# Side-chain swaps in a nanobody against an Opitutae Sel1 repeat protein

Target, a Sel1 repeat family protein from Opitutae (possibly one domain of it): MFEEGKGVLQDYKQAAKWYTKAAEQEWDQDKIGDFYLEGKGVPQSYVKAHMWYNIRAANGWSDGESKRDNVAKKMTSDQIAEAQRMALEMVEANPKLMRD

Starting binder, a 125-residue nanobody: QVQLQESGGGLVQAGGSLRLSCAASGGTGFSSSMGWFRQAPGKEREFVAASRRSGGTTYYADSVRGRFTISRDNAKNTVYLEMNSLKPEDTAVYYCAALLAINSRNYPNPVPGFWGQGTQVTVSS

Predicted starting complex, target first:
Amino acid sequence: MFEEGKGVLQDYKQAAKWYTKAAEQEWDQDKIGDFYLEGKGVPQSYVKAHMWYNIRAANGWSDGESKRDNVAKKMTSDQIAEAQRMALEMVEANPKLMRD
Amino acid sequence: QVQLQESGGGLVQAGGSLRLSCAASGGTGFSSSMGWFRQAPGKEREFVAASRRSGGTTYYADSVRGRFTISRDNAKNTVYLEMNSLKPEDTAVYYCAALLAINSRNYPNPVPGFWGQGTQVTVSS
């Protein structure tokens, strides 16, 4: 909902929790990546940001590709390999993350 | 967990052809981008070719463009590498690899999450 993103008084941790559940249902994977990128409501993690952006990219969204590749510039090759492994494992465990 | 199994390597004379196969099992099925890397003795592992999960888009290293063709059989969760006009410089261990998504910005340096065990290709002069 636009209220949670428009300066309302909601706790960022609650918003991140709601977006994480929504992303498992496929519809806002880049916002969860943004929360991990900036550490909003979750501990900051380039690896998890990359993972979520990568899932969005795999669903065919070019903005997911761009954000994934931009965060990759801040990561080591080992971190990127870990993020790719996590993304593959995440979609295995949660097939609903992938668009048919 | 994703498992990748290569086959089809061997010894071939220069100018010859080989077809490599990589079957994916245990996990996402064919929901990943899959591709091939190779490592010649004493050299770094290098990207060869990759195929996206959807859309049929393929990517090739400049050194193999026009000679190698990557293809997918989604029903078998298998990716193939048809290698034609082989040169001694193509001698290497060829590794199948998986990553969730690839685009032109990852080429030529994609970073896979999973690797196969490798299959030897030897091209004699």

The site is largely helical. In the starting model, numbered sequentially along each chain, CDR3 seats binder Leu100 among nonpolar target residues, including Ile55, Ala58 and Leu88. To one side lie the target's charged Glu65, Arg68 and Asp69, while CDR1 and CDR2 approach its C-terminal end. All structures and effects on binding described here come from computation rather than experiment. Each mutant is made from, and compared with, the best design so far, called the working design.

## CDR3 and the target helices

Swapping in Pro112Thr is predicted to leave a much weaker binder. The proline only grazes target Ala81 and Gln84, yet the mutant cannot be placed reliably, suggesting that the rigid ring helps to shape CDR3.

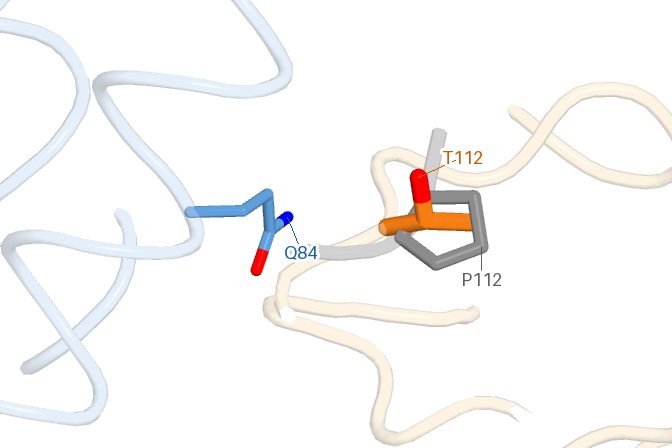
Pro112Thr on the earlier pose near target Gln84, with the old side chain gray, the new one orange and target residues blue. The close-ups each come from a single predicted structure, whose polar contacts are dashed; the discussion ignores those that don't recur across predictions.

For Gly113Tyr, modelled binding deteriorates sharply. The glycine lightly touches target Ala81, Gln84 and Arg85, and the mutant has no dependable pose. A bulky ring may not fit so close to the helix, or the loop may need glycine's backbone freedom.

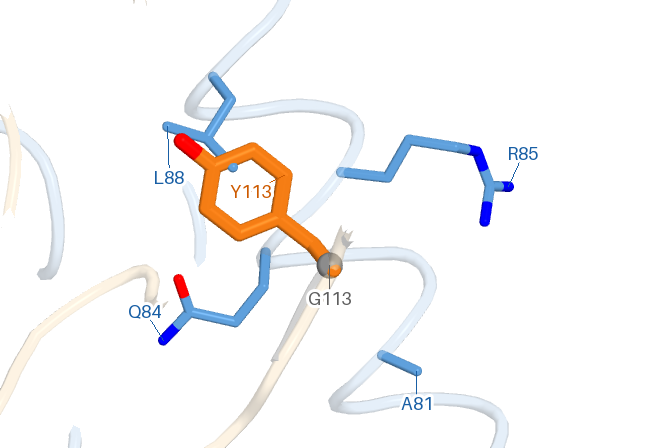
Gly113Tyr on the earlier pose, with target Ala81, Gln84, Arg85 and Leu88.

The Ala101Trp mutant has increased predicted affinity and becomes the working design. Tryptophan retains alanine's packing against target Ala57 and Ala58 and its backbone hydrogen bond to Arg68. It also reaches target Glu65, adding both packing and a hydrogen bond, a combination suited to the broad indole ring and its NH. These gains apparently outweigh the loss of hydrogen bonds from binder Arg53 to the target Arg99 backbone and from binder Asn103 to target Arg68, and of binder Arg105's packing against target Asp69.

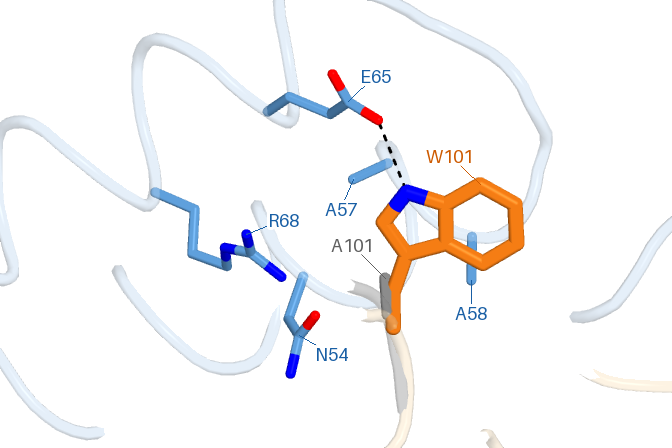
Ala101Trp with target Asn54, Ala57, Ala58, Glu65 and Arg68.

Phe114Asn on the binder sends computed binding far down. The phenylalanine lies against target Arg85, Leu88 and Glu89, whereas the mutant yields no trustworthy complex. A small amide probably cannot cover the leucine and the aliphatic stems of its charged neighbours.

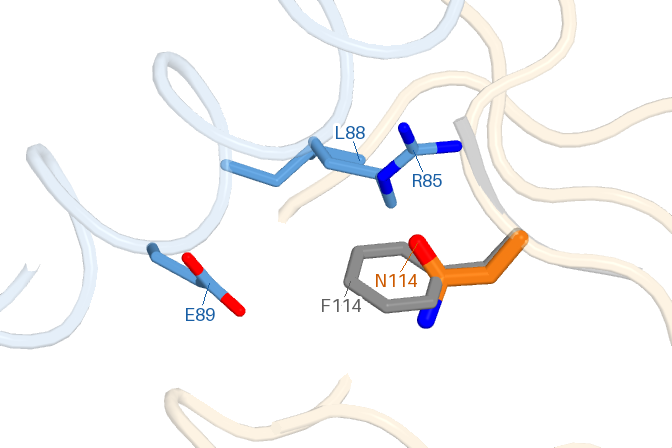
Phe114Asn on the earlier pose, with target Arg85, Leu88 and Glu89.

With Leu99Ser in place, the binder is predicted to fall far short of the working design. Leucine rests against target Gln84, and with serine the placement becomes uncertain, perhaps because too much nonpolar bulk is removed.

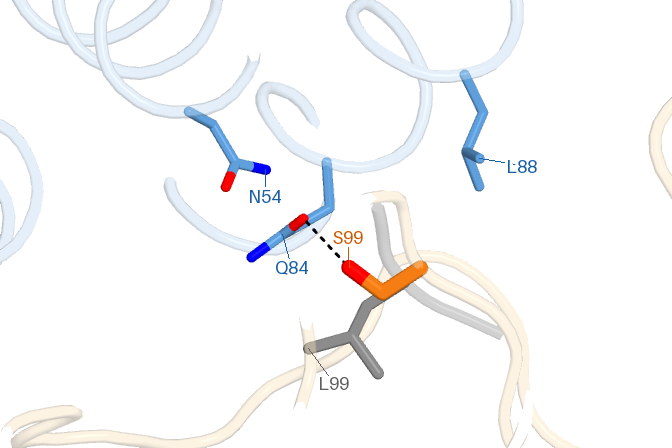
Leu99Ser with target Asn54, Gln84 and Leu88.

For the Leu99Thr mutant, binding is expected to deteriorate greatly. Threonine has one more methyl group than serine, but again no reliable pose emerges. It may still be too short and polar to replace leucine against target Gln84.

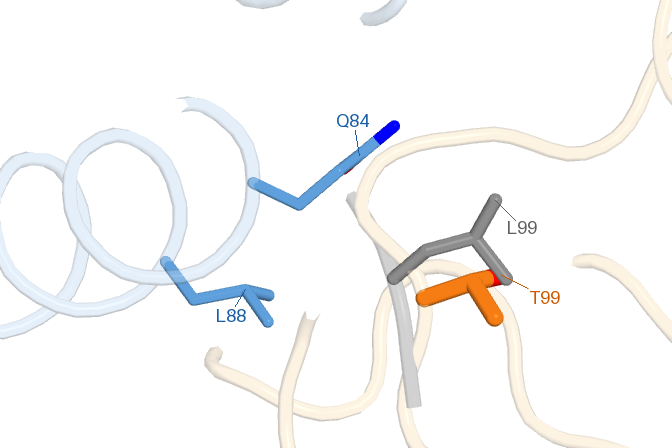
Leu99Thr on the earlier pose, with target Gln84 and Leu88.

Swapping in Leu100Ile gives a far weaker predicted binder. Leucine nestles among target Asn54, Ile55, Ala58, Ala87, Leu88 and Val91, with a backbone hydrogen bond to Gln84. Its isomer leaves the pose unresolved, which suggests that this pocket selects for shape and does not accommodate branching next to the backbone.

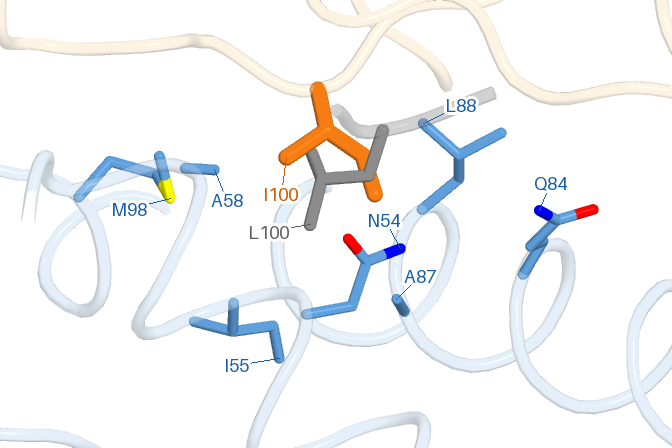
Leu100Ile with target Asn54, Ile55, Ala58, Gln84, Ala87, Leu88 and Met98.

## The charged patch and the target's tail

For Asn103Tyr, computed binding deteriorates steeply. Asparagine sits against target Glu65 and hydrogen-bonds to Asp69, while tyrosine only skims Glu65 and Arg68. Binder Ser104 and Tyr107 pick up contacts with target Asp69, but binder Arg52, Arg53 and Arg105 lose their salt bridges to target Glu65, Asp100 and Asp69, respectively. The larger ring seems to disturb charge pairing well beyond its own position.

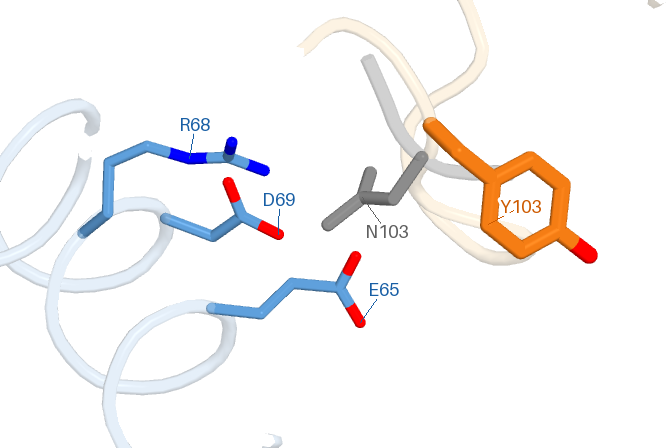
Asn103Tyr with target Glu65, Arg68 and Asp69.

The Arg53Asn mutant, in CDR2, has greatly decreased predicted affinity. Arginine forms a salt bridge with Asp100, the last target residue, and the mutant cannot be positioned with confidence. Asparagine is uncharged and probably too short to hold the tail.

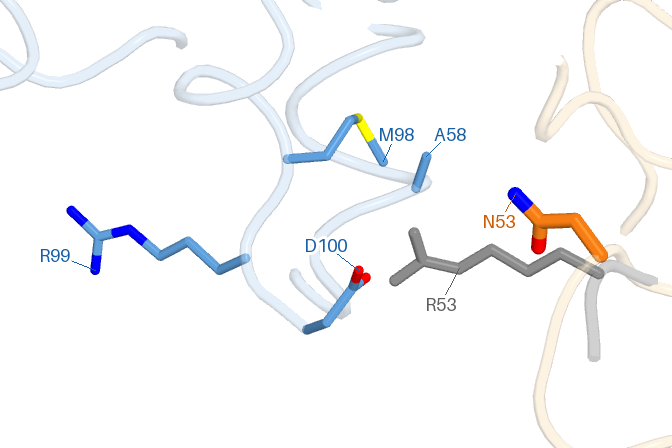
Arg53Asn on the earlier pose, with target Ala58, Met98, Arg99 and Asp100.

## The rim of the interface

Ala98Tyr, at the base of CDR3, brings modelled binding far down. Alanine makes only marginal contact with target Leu88, and tyrosine gives no settled pose. That contact does not explain the loss, though crowding within the binder is possible.

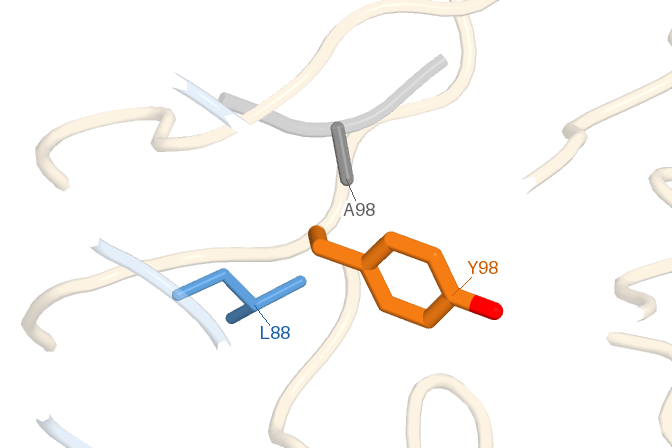
Ala98Tyr with target Leu88.

With Ser31Glu in CDR1, the binder is predicted to underperform the working design by a wide margin. Serine brushes target Val91, whereas glutamate brushes Glu92 in a shifted pose, possibly reflecting repulsion between the acids. Binder Arg52, Trp101 and Asn103 gain contacts with the target's tail. However, the salt bridges from binder Arg52 and Arg53 to target Glu65 and Asp100 break, and binder Leu99 no longer rests on target Gln84.

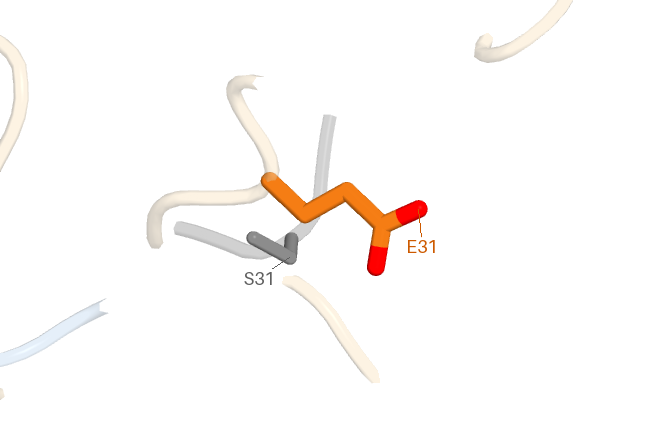
Ser31Glu with the old binder laid onto the new pose and no target residue near enough to draw.

For the Asn106Tyr mutant, binding is expected to worsen severely. Asparagine sits just within reach of target Arg68 and Asp69, and with tyrosine the model finds no convincing arrangement. A compact polar group may fit this charged edge better than an aromatic ring.

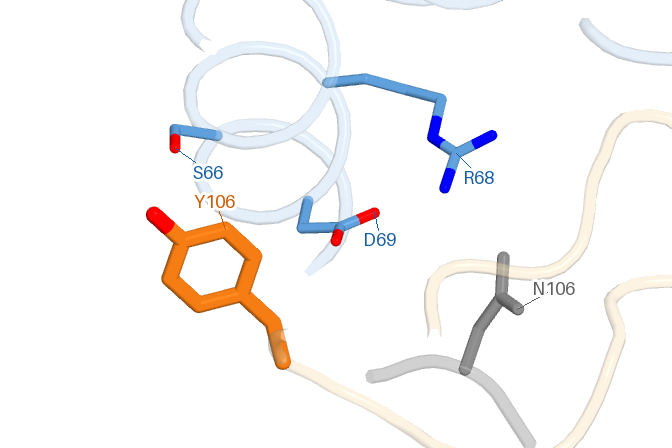
Asn106Tyr on the earlier pose, with target Ser66, Arg68 and Asp69.

Swapping in Pro112Val is predicted to make a much weaker binder. The nanobody adopts a different pose, in which valine has no consistent target contact to replace proline's light touch on Ala81 and Gln84. Since polar threonine and nonpolar valine both fare poorly, proline's backbone constraint is probably what matters.

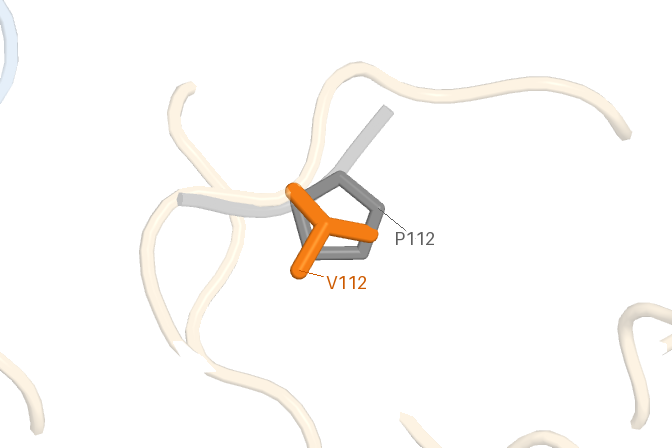
Pro112Val with the old binder laid onto the new pose and no target residue near enough to draw.

For Gly27Arg, in CDR1, modelled binding improves, and the mutant becomes the working design. Glycine scarcely meets target Glu92, whereas the new residue makes a backbone hydrogen bond to it and leans on target Pro95. No salt bridge appears here, so arginine's long stem may matter more than its charge. Changes elsewhere may also contribute: binder Asn106 gains a hydrogen bond to target Arg68, and binder Arg53 trades its salt bridge with target Asp100 for a hydrogen bond to the neighbouring Arg99 backbone.

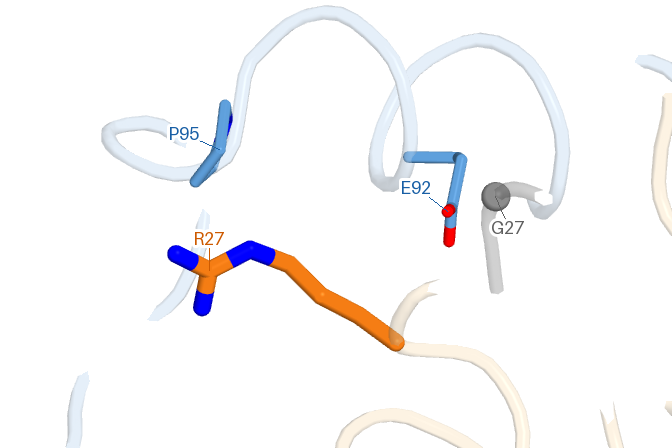
Gly27Arg with target Glu92 and Pro95, the old binder laid onto the new pose.

## CDR3 from the central helix to the charged patch

The Leu99His mutant shows a large decrease in computed affinity. Leucine's packing against target Gln84 gives way to an uncertain pose. Histidine has bulk that serine and threonine lack, so the three results together point to a need for leucine's aliphatic character or shape.

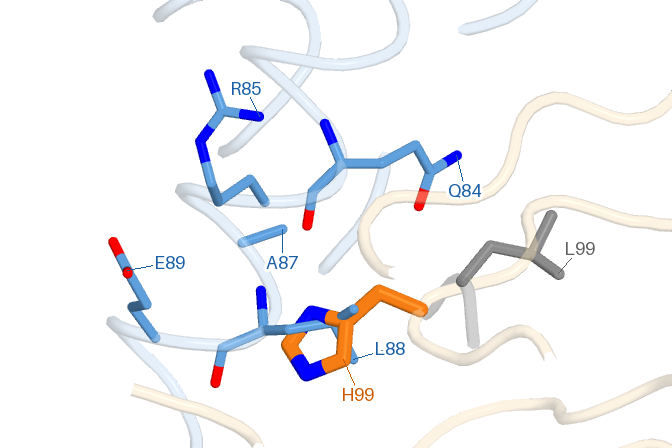
Leu99His on the earlier pose, with target Gln84, Arg85, Ala87, Leu88 and Glu89.

The reversion Trp101Ala takes predicted binding down, so tryptophan stays. Alanine keeps the contacts with target Ala57, Ala58 and Arg68 and adds a backbone hydrogen bond to Asn54. It gives up the packing and hydrogen bond with target Glu65, and binder Asn106 loses its bond to target Arg68. This supports the idea that the indole helps by reaching Glu65.

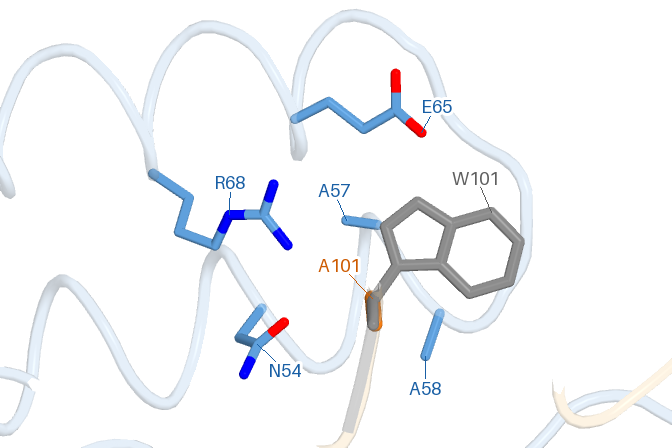
Trp101Ala with target Asn54, Ala57, Ala58, Glu65 and Arg68.

With Arg105Pro in place, the binder is expected to perform far below the working design. Arginine forms salt bridges with target Glu65 and Asp69, and the mutant has no reliable placement. Proline both removes the charge and restricts the backbone, and either change could be responsible.

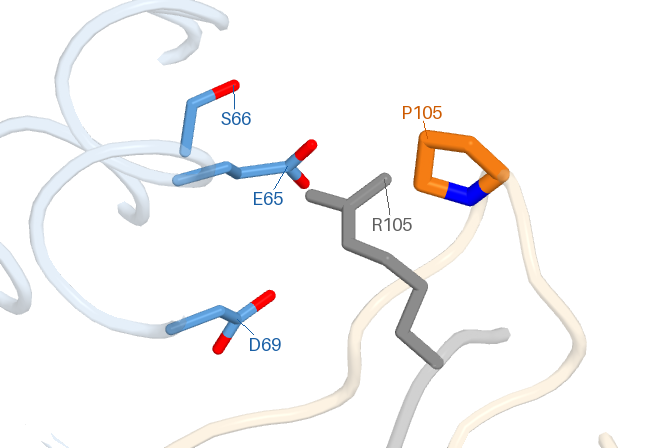
Arg105Pro on the earlier pose, with target Glu65, Ser66 and Asp69.

## The interface as a whole

The best design is Gly27Arg/Ala101Trp, which has a confidently modelled interface and is predicted to bind far better than the starting nanobody.

Its sequence is: QVQLQESGGGLVQAGGSLRLSCAASGRTGFSSSMGWFRQAPGKEREFVAASRRSGGTTYYADSVRGRFTISRDNAKNTVYLEMNSLKPEDTAVYYCAALLWINSRNYPNPVPGFWGQGTQVTVSS

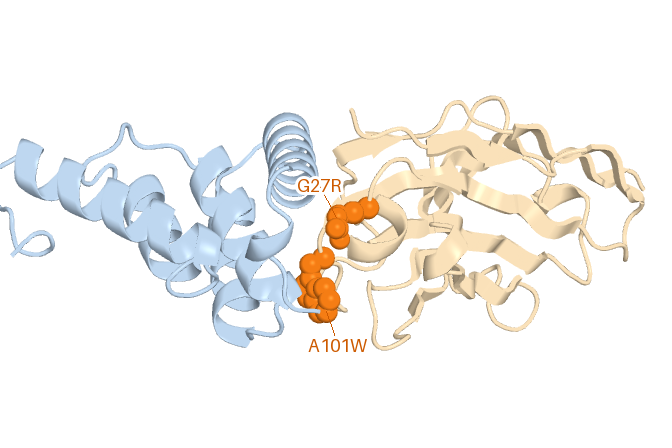
The final complex, with the target pale blue, the binder pale orange and the side chains that differ from the start as orange spheres.

The predictions favor a closely fitted nonpolar core in CDR3: Leu100 in the pocket between the target helices, Leu99 against target Gln84, and Phe114 across target Arg85, Leu88 and Glu89. Binder Val111 extends this surface to target Ile80 and Ala81, although no swap tests it.

Around the core, they favor side chains that complement the target's charged patch: tryptophan at binder position 101 to reach Glu65, compact asparagines at 103 and 106, and arginine at 105 to pair with Glu65 and Asp69. Arginines at binder positions 27 and 53 engage the target's C-terminal end through packing and hydrogen bonds involving the backbone.

The predictions argue against polar replacements or altered branching in the core, tyrosine at binder positions 98, 103, 106 or 113, glutamate at 31, and proline at 105. They also favor keeping binder Pro112 and Gly113, since a residue that hardly contacts the target may still hold the binding loop in shape.